Client: Which surface does this nanobody cover? The target is a MOFRL family protein from an unclassified Vulcanisaeta, possibly just one domain.

Target sequence: MIASNMDVLTDLANYAKSLGMESLILTSRMDGEAREVGRYLASIALEARFRGVPIRRGLILSGGEPTVTVVGNGRGGRTTEMCMGFALSVRGVDGVSMISMATDGIDGNMDAAGCVTDGHLIDEAIKLGIDPVNELRNNNTAFVFERTNTIIRTGWTGSNLNIVTAIYVSGY

Starting nanobody: QVQLQESGGGLVQAGGSLRLSCAASGSTGRFLRSTWYRQAPGKQREWVATMYGPILPQYASSVEGRFTLSRDNAKNTVYLQMNSLKPEDTAVYYCNLTYGGLQYWGQGTQVTVSS

Backbone model:
């Protein structure tokens, strides 16, 4: 193992600092169902957005190894399910966004490393004729982010199956 | 609707620098994905660089190390800093901003690099 999840988070924090952005590493130990982790991350983003806690503006960084319970036949993975849970939970809210990305870049079901989303992703998908809740039920979340042009195709290479997220809060 | 205004193009000698700007107006100015493309005369449009959210830049191999993306969220503006310019970088540069599946294009700005 060449780099840990915390090493990646630390690199991101240093990069954010070089850009003049505040950042906070929340945890390297995310666990549980990816869509629910995304929903919980949205609650953190909303607190920051409306209350300035834990940070008023900047990046909230986290990582871990959430899982997906597959019940459908669609294309997706931990990152896109996490992005969907986040997007549904911040729907209609300006000033928050999230990147979720797999550090190993190996997902045979997705030709992608992750996604970026915000509070308008859901409504834009609906304008494209997509039912995002139904796509989530079918484990078909990659389709949503491909169609909205918010999928990330190039990630880090490595042997880890870790997920890294960056929540951006643009300010109060 | 979002409207984009590109600026910063011009004539520069090889080895010089330019900074392109893409300013968004007309709505909130949020960007999930911001991309620069370029098109030289007689060639197809070529991807140059993409910024995912505020932090994750990716570059075409032909410009990596020379070009830098950045953004100013307060001004709803994306920048492309172009250093060590070569005659091969001569093109019209286009800004593309994406949020929620909608793509917005600027009109393009000419960059000409003389030898």

Consultant: It covers largely hydrophobic strands and the helices and loops around them. CDR2 lies across target Y15, L59, M101 and Y168, CDR1 meets V116, D118 and N149, and CDR3 reaches E124. Numbering is sequential along each chain, with no antibody scheme. Every structure and outcome here is a computed prediction, not a measurement.

Client: What does G101Y in CDR3 do?

Consultant: The mutant scores about level with the start. Glycine grazes target E124 and T148, while tyrosine rests against L128 to no clear benefit. The edit is not kept.

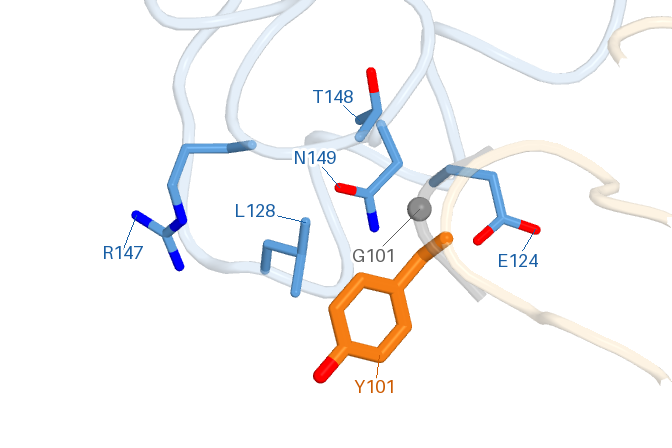
G101Y near target E124, L128 and T148, with the old side chain gray, the new one orange and target residues blue. Dashes in these pictures mark polar contacts in a single prediction; the text follows the consensus of the predictions, so the two can differ.

Client: And L32T in CDR1?

Consultant: It scores below the start. Leucine sits against target V116, T117, D118 and T150, whereas with threonine the binder cannot be placed reliably. A shorter, more polar side chain probably covers that patch poorly.

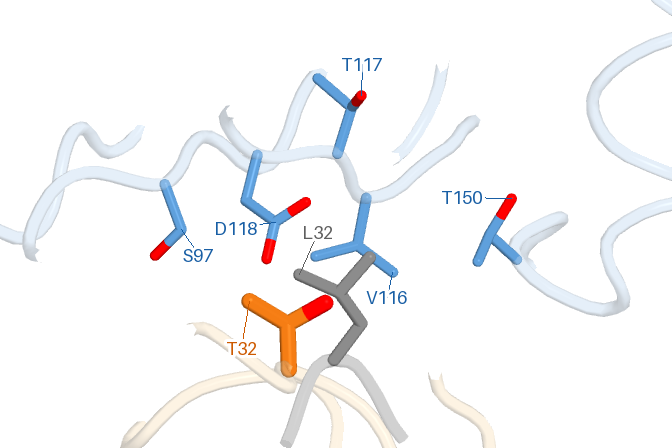
L32T overlaid on the earlier pose, beside target V116, D118 and T150.

Client: What about G53L in CDR2?

Consultant: This is expected to be a stronger binder. Glycine hardly reaches target I99 and V116, but leucine packs against both and S97, plausibly filling space over the strands. This becomes the best design so far.

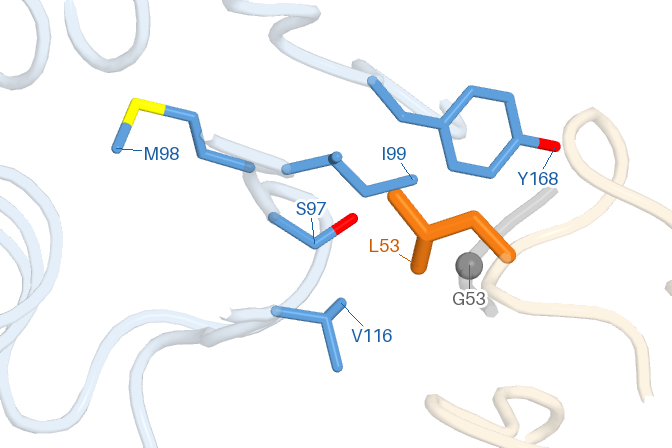
G53L with target S97, I99 and V116.

Client: How does P54F, next door, fare on that background?

Consultant: It scores far below the G53L design. Proline contacts target M21 and Y168; phenylalanine instead meets Y15, L19 and L59. The binder shifts, and its I55 and P57 lose contacts, suggesting that the large ring displaces its neighbors. Proline stays.

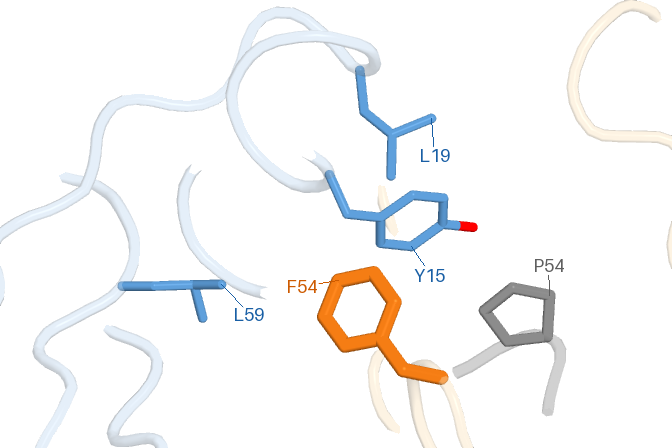
P54F near target Y15, L19 and L59, with the old binder overlaid on the new pose.

Client: What if G101Y is added to G53L?

Consultant: The score is essentially unchanged. Tyrosine firms up glycine's faint contacts with target E124 and T148, while binder L32 loses target T117. The best design so far still carries only G53L.

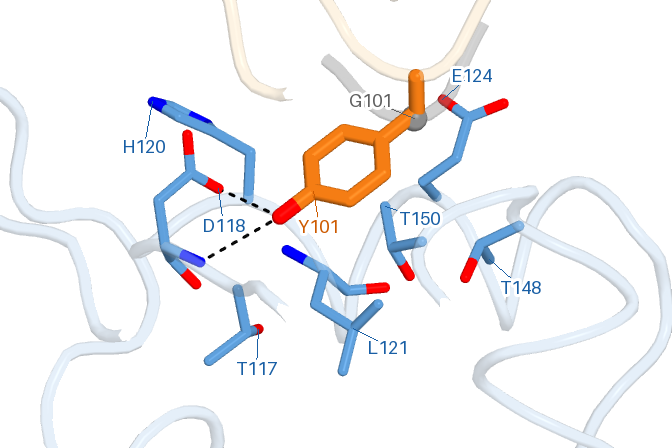
G101Y with target L121, E124 and T148.

Client: How about L32V in CDR1?

Consultant: It is inferior by the score. Valine keeps target V116 and D118 but loses T117. New hydrogen bonds elsewhere, to target N149 and H120, do not rescue it. Since valine is also hydrophobic, leucine's reach seems to matter.

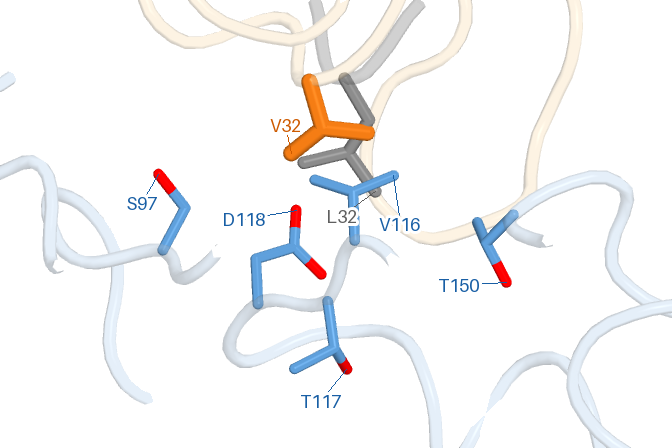
L32V beside target V116, T117 and D118.

Client: And R30N in CDR1 together with I55Y in CDR2?

Consultant: The pair scores far below the best design so far. Binder R30 forms a salt bridge with target D118 and touches H120, while binder I55 lies on target L59 and I99. The mutant has no dependable pose. Lost charge or added bulk could be responsible, but the two cannot be separated.

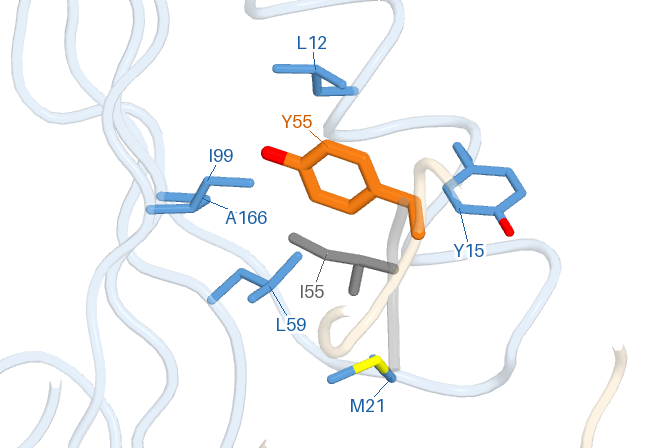
I55Y among target Y15, L59 and I99.

Client: What happens with L32S?

Consultant: A much weaker binder is expected. Leucine's packing against target V116, T117 and D118 gives way to an uncertain placement. Serine is small and polar, which fits the inference that this patch needs a longer nonpolar side chain.

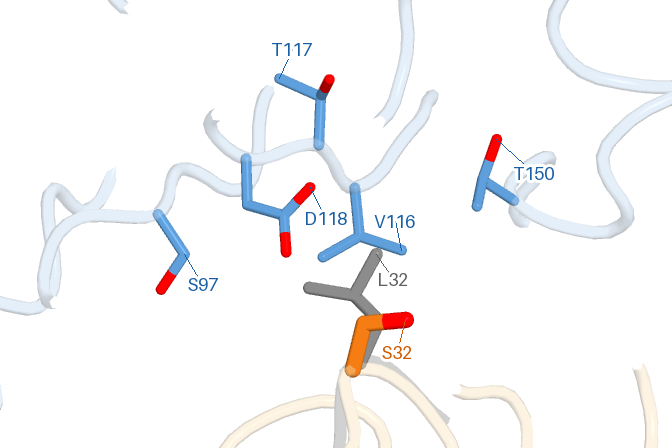
L32S overlaid on the earlier pose, near target V116, T117 and D118.

Client: And G100Y in CDR3?

Consultant: It scores above the best design so far. Glycine only brushes target E124. Tyrosine nestles among target D118, H120, L121, E124, T148 and T150, hydrogen bonding to D118 and the L121 backbone, while its own backbone bonds to N149. A ring with a polar tip seems well suited to this mixed pocket. Binder R30 also gains a salt bridge with target D94, though a few contacts elsewhere disappear. G100Y is carried forward with G53L.

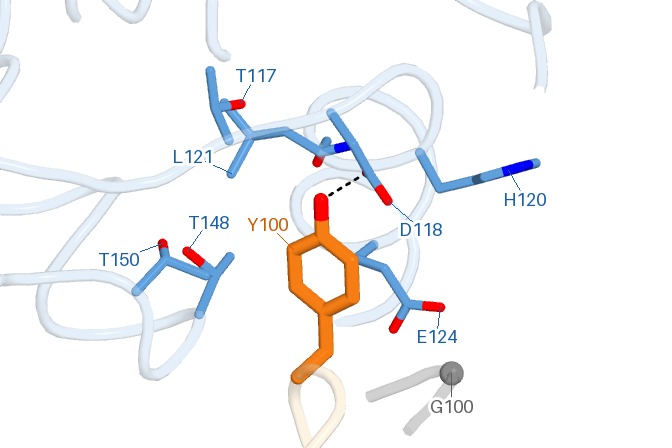
G100Y among target D118, L121 and E124, with the old binder overlaid on the new pose.

Client: What does L56D in CDR2 do?

Consultant: By the score it is far inferior. Leucine covers target I99 and M101; with aspartate, no reliable pose emerges. Burying a charge against those nonpolar side chains is probably costly, so leucine stays.

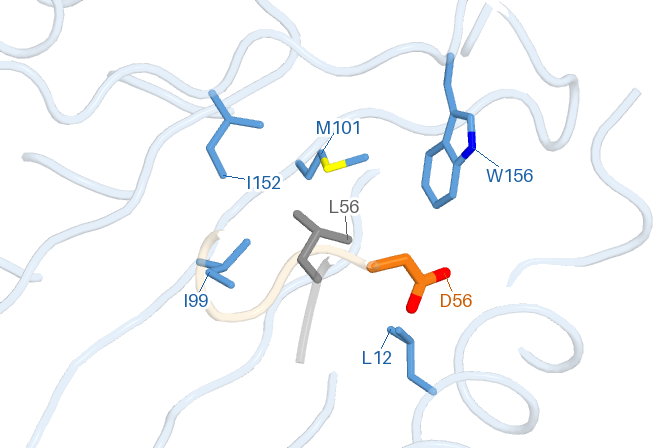
L56D overlaid on the earlier pose, near target I99, M101 and W156.

Client: And P57S beside it?

Consultant: It scores about the same and is not adopted. Proline leans on target Y15, which serine only skims, and binder L69 loses its backbone hydrogen bond to that tyrosine. These contacts appear dispensable here.

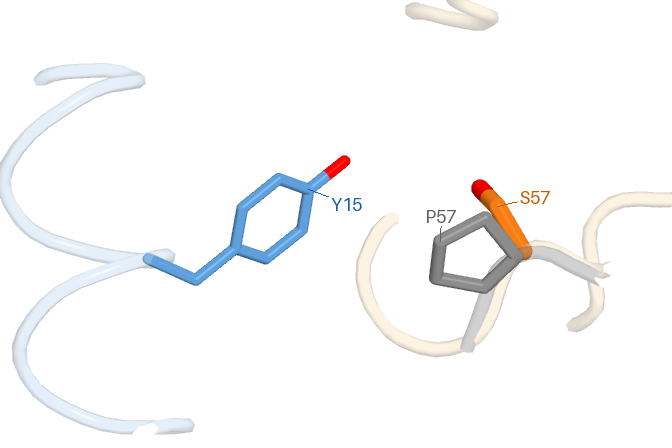
P57S beside target Y15.

Client: How about L32F in CDR1 with Y99W in CDR3?

Consultant: This mutant scores far below the best design so far. Phenylalanine keeps target V116 but trades D118 for T150. Tryptophan preserves the hydrogen bond to target D118 and adds packing against H120. The contacts do not explain so large a drop, and neither edit can be blamed alone.

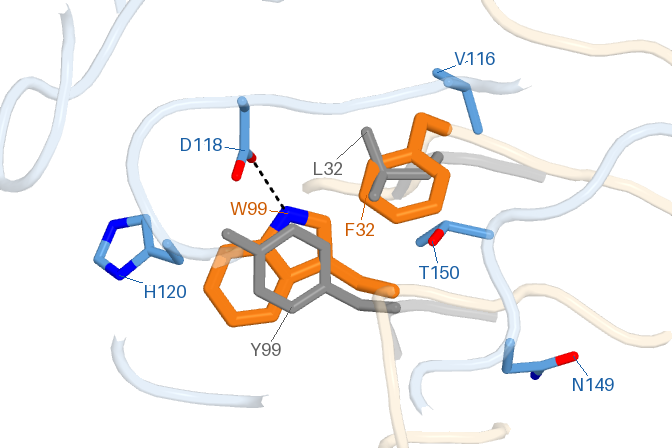
L32F and Y99W with target V116, D118, H120 and T150.

Client: What about I55P in CDR2 with G101Y in CDR3?

Consultant: Together they are superior by the score. Proline keeps isoleucine's contacts with target Y15 and L59, gives up I99 and adds L19 and M21. Where glycine has no steady partner, binder Y101 lies against target L128, R147 and T148 and hydrogen bonds to the R147 backbone. Binder L53 also moves from target S97, M98 and I99 to Y168. Broader coverage may explain the gain, though neither edit is isolated on this background. Both join the best design so far.

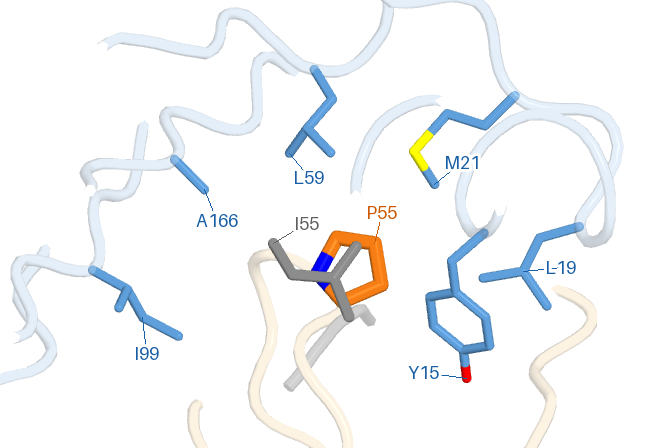
I55P among target Y15, L19, M21 and L59.

Client: From there, what does Y100L do?

Consultant: It is expected to bind much more weakly. Leucine finds no steady contact, so tyrosine's packing and hydrogen bonds at this position are gone. Binder Y101 takes over the bonds to target D118 and L121, apparently without making up the loss.

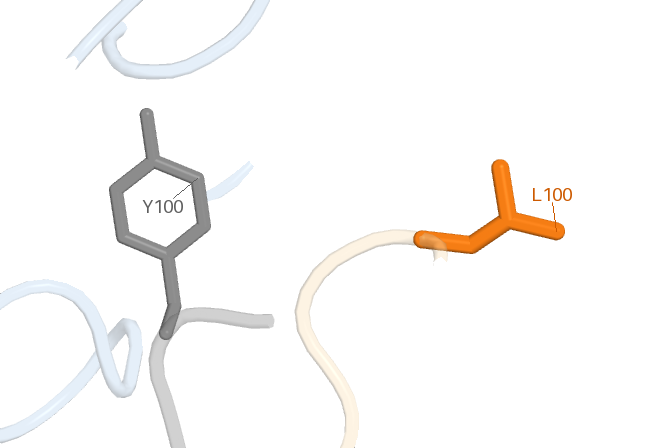
Y100L with the old binder overlaid on the new pose and no target residue near enough to draw.

Client: And Y100S?

Consultant: It scores below the best design so far. Serine has a hydroxyl but presumably lacks the reach to use it, making no lasting contact in tyrosine's pocket. Binder L32 also loses target V116 and D118. The contacts leave unclear why serine costs less than leucine.

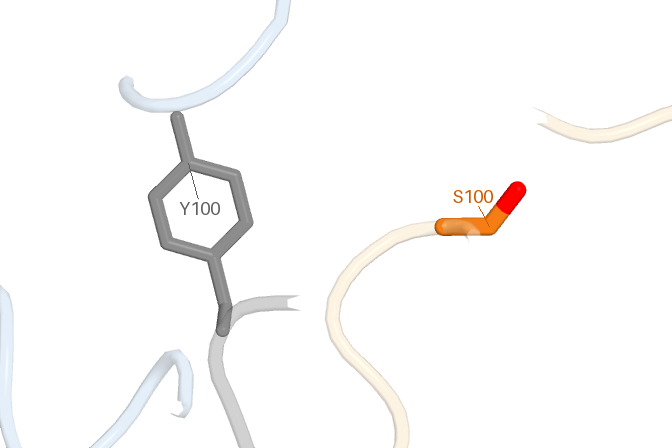
Y100S with the old binder overlaid on the new pose and no target residue within drawing range.

Client: What if Y52S in CDR2 accompanies Y100S?

Consultant: That mutant is far inferior by the score to the best design so far. Binder Y52 packs against target I99, V116 and I152, whereas S52 merely grazes I99 and I152. Binder S100 just brushes target E124, and the pose shifts. The drop exceeds that for Y100S alone, suggesting that the ring of Y52 contributes too.

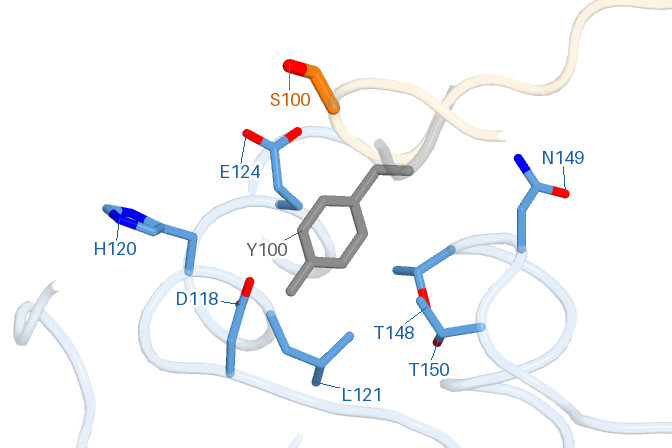
Y100S near target D118, E124 and T148.

Client: How does Y100F fare?

Consultant: It scores far below the best design so far, with no trustworthy pose. Phenylalanine keeps the ring but lacks the hydroxyl, so tyrosine's hydrogen bonds to target D118 and the L121 backbone probably matter.

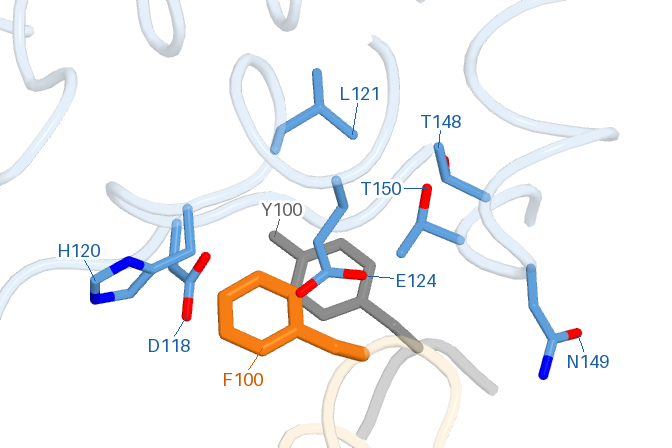
Y100F overlaid on the earlier pose, among target D118, H120 and L121.

Client: And Y100G?

Consultant: The prediction is a much weaker binder. Glycine makes only glancing contact with target E124, T148, N149 and T150, and binder Y99 loses its hold on target D118. Tyrosine at 100 may therefore steady its neighbor as well as fill the pocket.

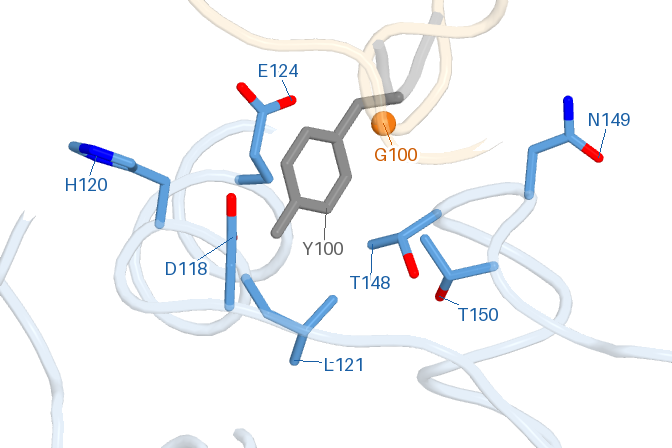
Y100G near target E124, T148, N149 and T150.

Client: Which design is best overall?

Consultant: The one carrying G53L, I55P, G100Y and G101Y. It scores far above the start, and its interface is predicted with confidence.

Its sequence: QVQLQESGGGLVQAGGSLRLSCAASGSTGRFLRSTWYRQAPGKQREWVATMYLPPLPQYASSVEGRFTLSRDNAKNTVYLQMNSLKPEDTAVYYCNLTYYYLQYWGQGTQVTVSS

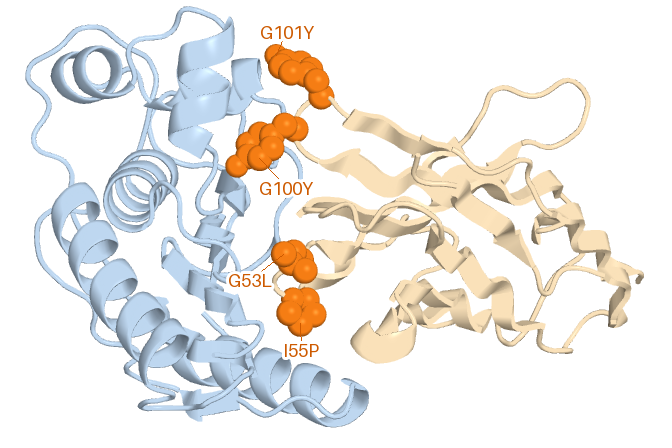
The whole final complex, with the target pale blue, the binder pale orange and side chains that differ from the start as orange spheres.

Client: So what does this target want from a binder?

Consultant: The predictions favor tyrosine at binder position 100, offering both ring and hydroxyl to the pocket around target D118 and L121. They favor leucine at binder 32, against target V116 and D118. Over the hydrophobic strands and nearby helix, they prefer a largely nonpolar CDR2, with Y52, L53, P54 and L56. Binder P55 and Y101 are supported as a pair, while position 57 tolerates serine.

They disfavor shorter or polar side chains at binder 32, phenylalanine at 54, aspartate at 56, and replacements at 100 that give up either the ring or its hydrogen-bonding tip.